Mutations in an antibody Fv designed against a DUF2789 domain-containing protein

The starting design is an antibody Fv, modelled with loops from both chains resting on a largely helical surface of a DUF2789 domain-containing protein from a BD1-7 clade bacterium. All structures and outcomes described here are computed, and none has been confirmed by experiment. Residues are numbered sequentially along each chain, without a standard antibody scheme.

Target sequence: MYMAPITVETLFMQLGLPHSETDIARFIESHRLMKTEHLANAPFWSDAQRAFIRDAWQEDADWVQVIDELDAHLHG

Starting design: VH: QVQLVESGGGLVKPGGSLRLSCVSSGFSHNIAFMSWVRQAPGGGLEWVANILTLSGLTYYVDSVKGRFTSSRDNTKNSLFLQLNSLRAEDTGIYYCTRFQAGSLNWGQGTLVTVSS VL: DVVLTQSPLSLPVILGQPASISCRSSQSLVLSHGYTYLNWFQQRPGQSPRRLIYKVSNRDSGVPERFSGSGSGTDFTLEISRVEAEDVGIYYCMQKTQTPRTFGQGTKVEIK

Predicted structure:
Amino acid sequence: MYMAPITVETLFMQLGLPHSETDIARFIESHRLMKTEHLANAPFWSDAQRAFIRDAWQEDADWVQVIDELDAHLHG
Amino acid sequence: QVQLVESGGGLVKPGGSLRLSCVSSGFSHNIAFMSWVRQAPGGGLEWVANILTLSGLTYYVDSVKGRFTSSRDNTKNSLFLQLNSLRAEDTGIYYCTRFQAGSLNWGQGTLVTVSS
Amino acid sequence: DVVLTQSPLSLPVILGQPASISCRSSQSLVLSHGYTYLNWFQQRPGQSPRRLIYKVSNRDSGVPERFSGSGSGTDFTLEISRVEAEDVGIYYCMQKTQTPRTFGQGTKVEIK
Repeated sequence: MYMAPITVETLFMQLGLPHSETDIARFIESHRLMKTEHLANAPFWSDAQRAFIRDAWQEDADWVQVIDELDAHLHG
Repeated sequence: QVQLVESGGGLVKPGGSLRLSCVSSGFSHNIAFMSWVRQAPGGGLEWVANILTLSGLTYYVDSVKGRFTSSRDNTKNSLFLQLNSLRAEDTGIYYCTRFQAGSLNWGQGTLVTVSS
Repeated sequence: DVVLTQSPLSLPVILGQPASISCRSSQSLVLSHGYTYLNWFQQRPGQSPRRLIYKVSNRDSGVPERFSGSGSGTDFTLEISRVEAEDVGIYYCMQKTQTPRTFGQGTKVEIK
């Protein structure tokens, strides 16, 4: 099977965001979630980005692990 | 409403090549999951390739690896599937799909026949 | 790869009566979060497939209430509470829990 790796970098690329290791670290440092906030509902996504995260979380098991990883980092 | 139209199918000899196209419309942005699904003459379905429309990243099943390549041109709302080194078992109807905003849409399909 | 085995492969039905299709997975489809990515598709004669049910039991938009899905782990069922003439076609289960995505072999539903 030909697979691109599904990683936080891949997620940022698909969201149209800067996606280097440094870029991701800066994003995480500057975007915090409250304990009660869900990543999929965060205010800092555009509508298109939020819709994709919800689609991926709902429909694709391969992406759930990556989204959960990012969510954990944003909750600090 | 999202619409998808496939084209490029046809009759080809084993070892030959075809290029399939899927033109889509009716969506508001290019952040989506797209894929190619084929249906064998006996009805069996196989999800053969996936593409992330903004990044351009692709995934393939093992049976087509090294032979099929999917790509996209977001300025033309087009998805492509290059079929190389075709085999008889690649015969079938090839659908493109788009998943976006909770909705999964299919095109009408294009027939690929690989026969001597 | 996850193998999905549908039963029966051919299902003659009587209008107005219930019908049921089974899908069995070679491996458990439960992720650690409790989600199961098991879907059902309908393909009417001469048409493209369409999604009916996602994540075991959720009806897609525009799908009549007579369709319902159930199951867990390795055993899943699609039910049609009252078969209508438009329900003729081939029904597939499909899993997205593990790569690659795989389909069941299909169940052909036809009116007796």

In CDR-H1, heavy-chain H29 and I31 lie against target A48, and heavy-chain F33 covers a hydrophobic patch formed by target F52, A56 and W63. Heavy-chain L52 also reaches target W63, while heavy-chain A32, L54 and S55 hydrogen-bond to target Q14. The CDR-H3 backbone, at heavy-chain A101 and G102, hydrogen-bonds to target D55. The light chain faces an acidic stretch, where light-chain R51 and K96 form salt bridges with target E59 and light-chain R101 pairs with target D60. Each new design is built on and compared with the baseline, the best design up to that point.

Light-chain V30->L is predicted to be tolerated, ranking about level with the start. Neither valine nor leucine keeps a consistent contact with the target from this CDR-L1 position, so the extra methylene probably has little to act on. The baseline is unchanged.

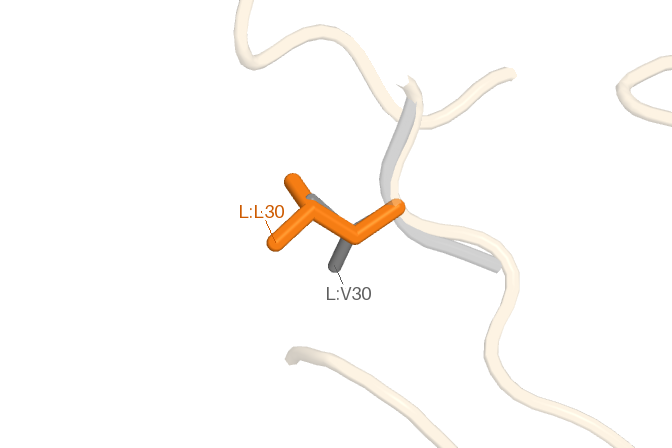
Light-chain V30->L, with the old side chain in gray and the new one in orange; target residues, blue in close-ups, are too distant to be drawn here. Each close-up shows one of several predicted models, with close polar atoms joined by dashes; only those that persist from model to model count as bonds in the text.

Heavy-chain H29->F is predicted to be severely damaging. The histidine rests on target A48, but with phenylalanine the Fv cannot be placed reliably on the target. There are therefore no trustworthy new contacts to explain the loss, and the starting design remains the baseline.

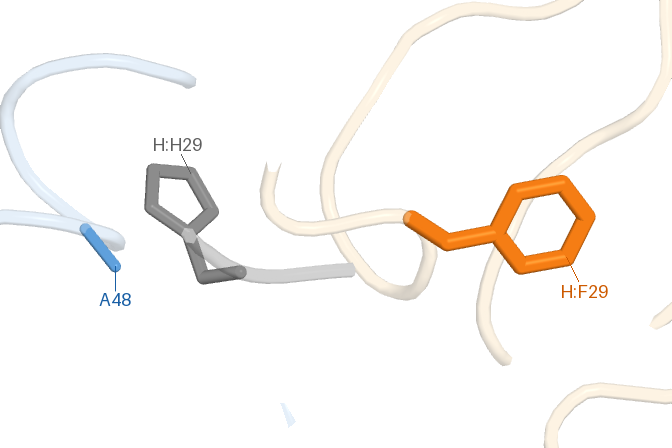
Heavy-chain H29->F beside target A48, with the variant laid onto the earlier design's pose.

With light-chain L31->T, the design ranks higher and becomes the baseline. The CDR-L1 leucine sits against target A61, which the smaller, more polar threonine only grazes. Elsewhere, heavy-chain L54 and S55 gain packing against target L15 and Q14, respectively, and light-chain H33 reaches target Q65. Light-chain Y37 loses its contacts with target W57 and Q58, and light-chain T99 its hydrogen bond to target D62. The benefit may come from a small resettling of the Fv, since the mutated site itself gains nothing visible.

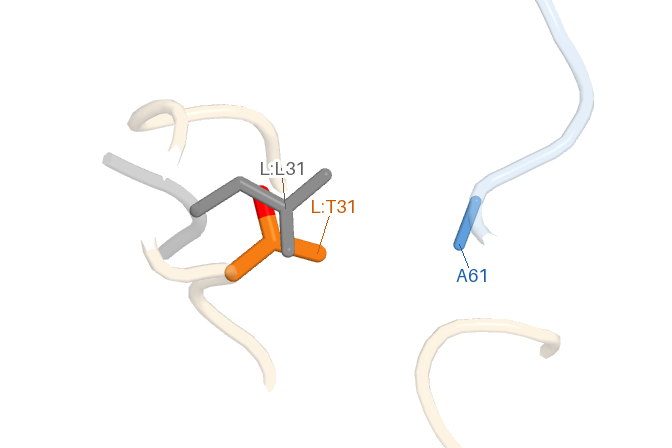
Light-chain L31->T next to target A61.

Combining heavy-chain H29->F with light-chain V30->L gives a far poorer predicted binder, and the pair is dropped. In the baseline, the histidine touches target A48 and the valine has no lasting target contact. The mutant has no dependable pose to inspect. Its resemblance to heavy-chain H29->F alone, together with the earlier tolerance of the leucine, suggests that the phenylalanine is responsible.

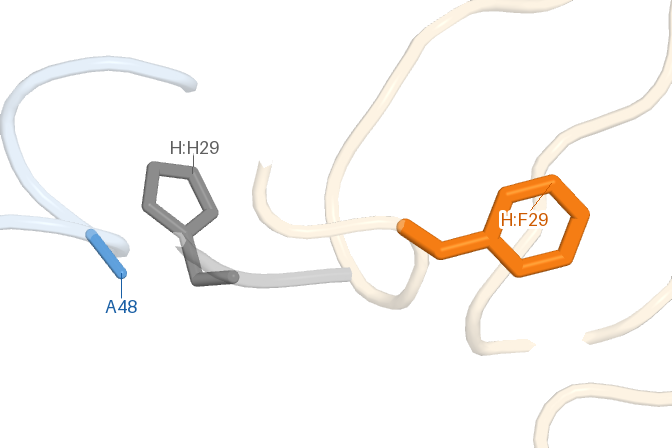
Heavy-chain H29->F and target A48, with this variant superimposed on the earlier design's pose.

Heavy-chain H29->F together with heavy-chain M34->E is predicted to be strongly advantageous. Where histidine meets only target A48, the larger, more hydrophobic phenyl ring spreads over target D47, A48 and A51, a helical surface whose small alanines leave room for it. Neither methionine nor glutamate at heavy-chain position 34 has a persistent target contact. Heavy-chain I31 also gains target L15, although light-chain H33 loses its hydrogen bond to target D68.

Because the phenylalanine fares badly in both designs lacking the glutamate, the latter may shape CDR-H1 so that the ring can settle on the helix. The glutamate is never tested alone, however, so the gain belongs to the pair. Both mutations join light-chain T31 in the baseline.

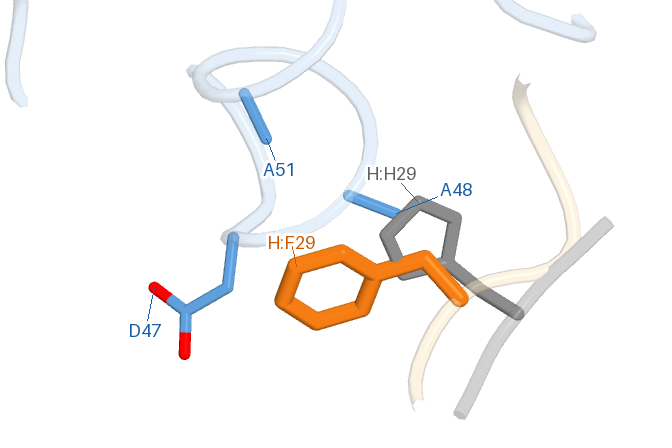
Heavy-chain H29->F with target D47, A48 and A51.

The design carrying heavy-chain F33->Q and light-chain T99->S ranks far lower and is set aside. The phenylalanine spans target F52, A56, D60 and W63, whereas glutamine keeps the packing only on F52 and hydrogen-bonds to D60. In CDR-L3, the threonine's contact with target M1 gives way to glancing serine contacts with target M1, M3 and D62. The new hydrogen bond seems a poor exchange for broad aromatic packing, though either mutation could contribute.

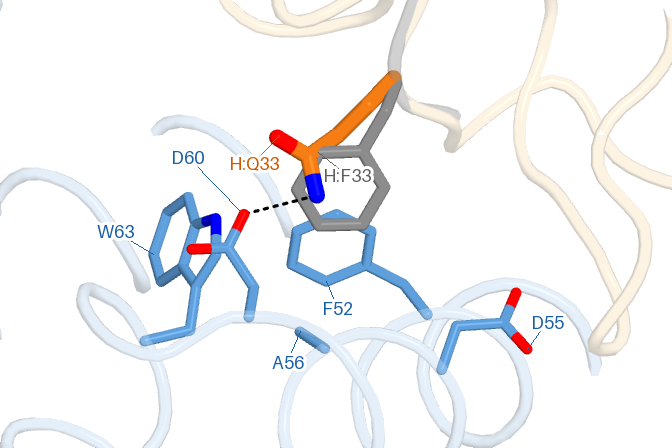
Heavy-chain F33->Q among target F52, D55, A56, D60 and W63.

Heavy-chain F29->D with heavy-chain G102->T is expected to hurt greatly, so neither is kept. Aspartate retains target A48 but gives up D47 and A51, and it brings a negative charge near the acidic D47. The nearby heavy-chain I31 also loses target Q14 and L15. Threonine preserves the glycine's backbone hydrogen bond to target D55. The contacts thus point toward the aspartate, although replacing a flexible CDR-H3 glycine may carry its own cost.

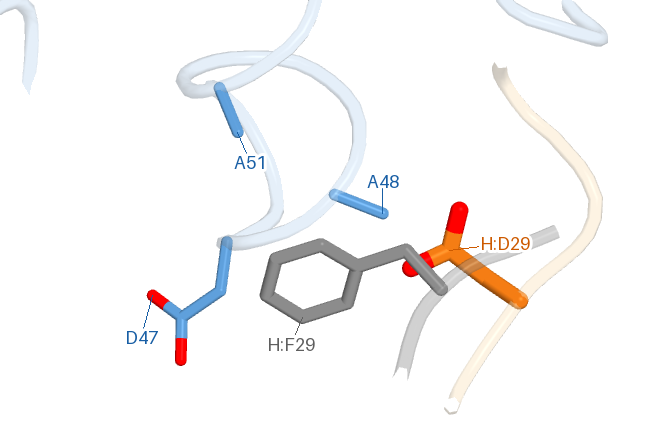
Heavy-chain F29->D with target D47, A48 and A51.

Introducing heavy-chain F99->R and light-chain T99->F yields a much poorer predicted binder, and the baseline stands. The CDR-H3 phenylalanine lies against target D55 and E59. Arginine leaves D55 but forms salt bridges with target E59 and D60, while the new light-chain ring contacts target M3 in place of the threonine's M1. Those acidic residues already pair with light-chain R51 and R101, so another positive charge may add too little to offset the lost ring. The effects of the two mutations cannot be separated.

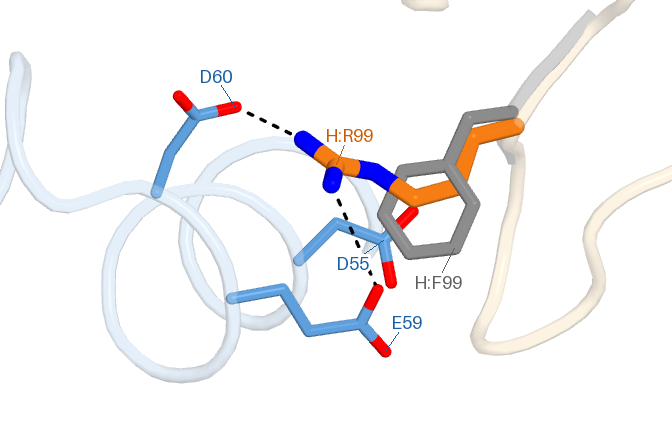
Heavy-chain F99->R alongside target D55, E59 and D60.

Heavy-chain A32->M ranks far below the baseline and is discarded. The alanine hydrogen-bonds to target Q14 through its backbone, whereas methionine makes only marginal contact with that residue. Methionine has the same backbone groups, so its longer side chain plausibly shifts the loop out of the geometry that the bond requires.

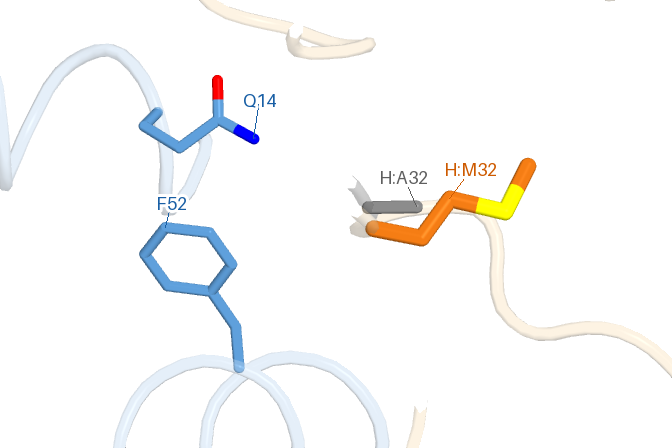
Heavy-chain A32->M near target Q14 and F52.

The pairing of heavy-chain N30->F and heavy-chain F33->T is predicted to be damaging and is not carried forward. Heavy-chain position 30 has no regular target contact before or after. At position 33, threonine merely brushes target F52 and does not reach the rest of the patch covered by the ring. Heavy-chain L52 loses target F52 as well. Reduced hydrophobic packing is the likelier cause, though this design does not isolate it.

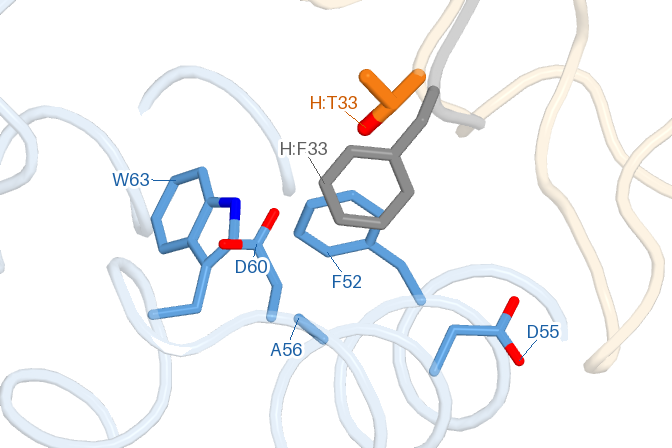
Heavy-chain F33->T with target F52, D55, A56, D60 and W63.

Heavy-chain L52->Q is expected to hurt considerably, and leucine stays. This CDR-H2 leucine lies against the rings of target F52 and W63. Glutamine keeps W63 but trades F52 for target Q14, and heavy-chain S55 loses a hydrogen bond to that same Q14. A polar amide appears ill suited to the aromatic patch and may also disturb the neighbouring hydrogen bonds.

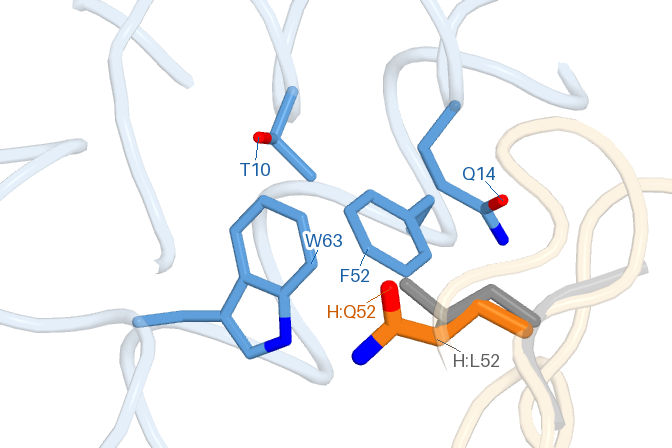
Heavy-chain L52->Q amid target T10, Q14, F52 and W63.

With light-chain T31->S and light-chain Y37->H, the design ranks lower, leaving the baseline in place. Serine skims target A61 just as threonine does, and histidine keeps the tyrosine's contacts with target E59 and A61. Light-chain H33 and T99 even regain hydrogen bonds to target D68 and D62, respectively. The contacts do not explain this decline.

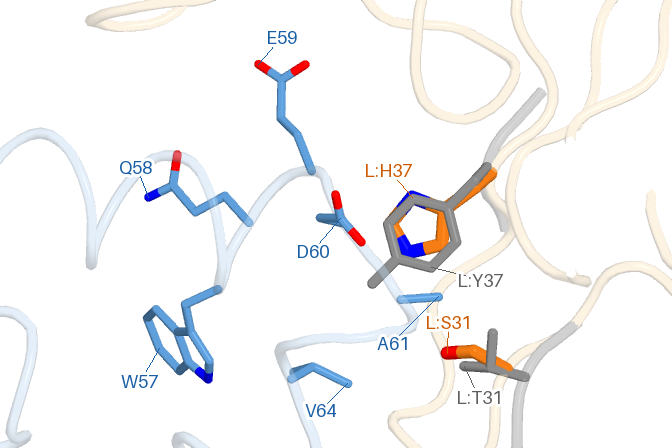
Light-chain Y37->H and T31->S with target W57, Q58, E59, D60, A61 and V64.

Heavy-chain L52->P plus light-chain Y35->F is predicted to be highly damaging, and neither is retained. In the baseline, the leucine contacts target F52 and W63 and the tyrosine contacts target V64. The mutant's placement is too uncertain for its contacts to be read. Proline restricts the backbone and removes an amide hydrogen, making it a more plausible cause than the loss of a tyrosine hydroxyl, but this is an inference from chemistry alone.

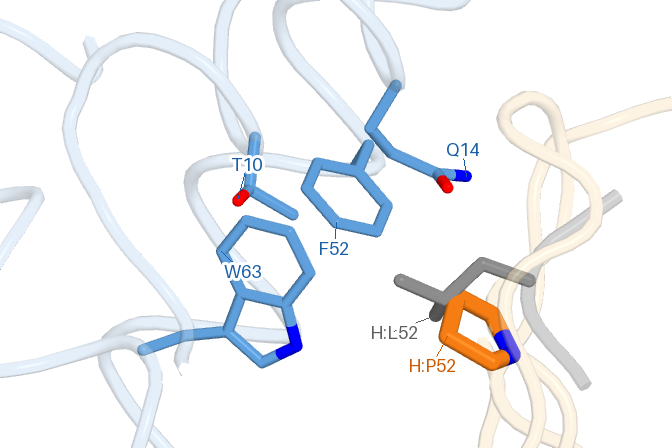
Heavy-chain L52->P with target T10, Q14, F52 and W63.

Heavy-chain F33->S makes a poorer predicted binder and is not adopted. Serine holds none of the ring's contacts with target F52, A56, D60 and W63, and heavy-chain L52 again parts from target F52. This single mutation isolates the value of the phenylalanine. All three replacements tried here cost the leucine the same contact, suggesting that the ring both covers the patch and helps seat its neighbour.

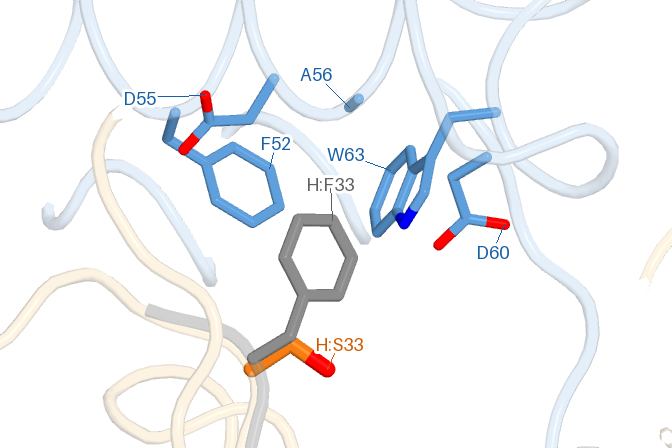
Heavy-chain F33->S facing target F52, D55, A56, D60 and W63.

Light-chain K96->R ranks much lower, so lysine is kept. In the baseline, this CDR-L3 lysine hydrogen-bonds to the backbone of target E59. Arginine preserves that bond, leans on E59 and adds a salt bridge to target D60. However, heavy-chain F33 loses target D60, and heavy-chain Y59 and light-chain T99 lose target M1. The bulkier guanidinium group may displace its surroundings, though the local contacts alone would not suggest so large a loss.

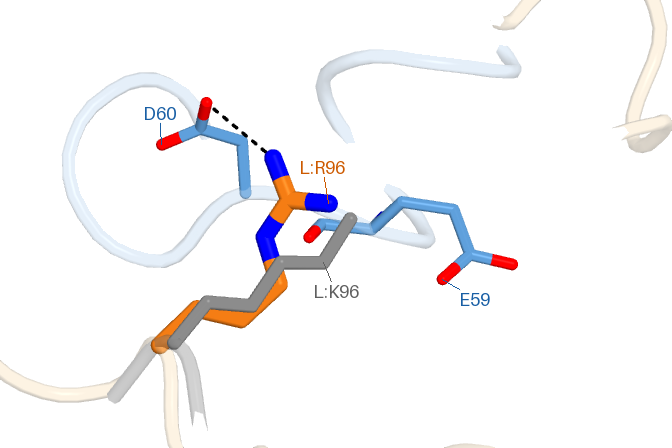
Light-chain K96->R beside target E59 and D60.

The best design overall carries light-chain L31->T, heavy-chain H29->F and heavy-chain M34->E. It ranks far higher than the start, and its interface is predicted with confidence.

Final design: VH: QVQLVESGGGLVKPGGSLRLSCVSSGFSFNIAFESWVRQAPGGGLEWVANILTLSGLTYYVDSVKGRFTSSRDNTKNSLFLQLNSLRAEDTGIYYCTRFQAGSLNWGQGTLVTVSS VL: DVVLTQSPLSLPVILGQPASISCRSSQSLVTSHGYTYLNWFQQRPGQSPRRLIYKVSNRDSGVPERFSGSGSGTDFTLEISRVEAEDVGIYYCMQKTQTPRTFGQGTKVEIK

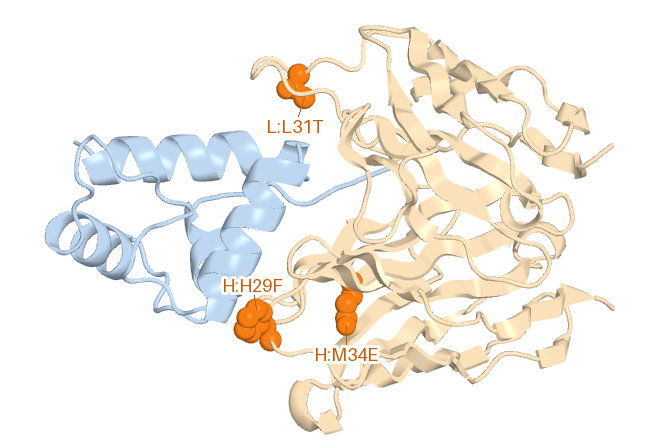
The whole final complex, with the target in pale blue, the binder in pale orange and the side chains that differ from the start as orange spheres.

Against this target, the predictions favor hydrophobic cover for target F52 and W63, supplied by an aromatic ring at heavy-chain position 33 and leucine at heavy-chain position 52. They favor a small residue at heavy-chain position 32, whose backbone joins CDR-H2 in hydrogen-bonding to target Q14. Phenylalanine at heavy-chain position 29 suits the helix around target A48, but only when accompanied by heavy-chain E34 in the designs tried. Threonine is preferred to leucine at light-chain position 31. Along the acidic stretch of target D55, E59 and D60, the best design keeps heavy-chain F99, the CDR-H3 backbone hydrogen bonds, and light-chain R51, K96 and R101.

The predictions disfavor polar replacements over the aromatic patch, added bulk at heavy-chain position 32, and further arginines directed at target E59 and D60, where both designs that gain a salt bridge rank far lower.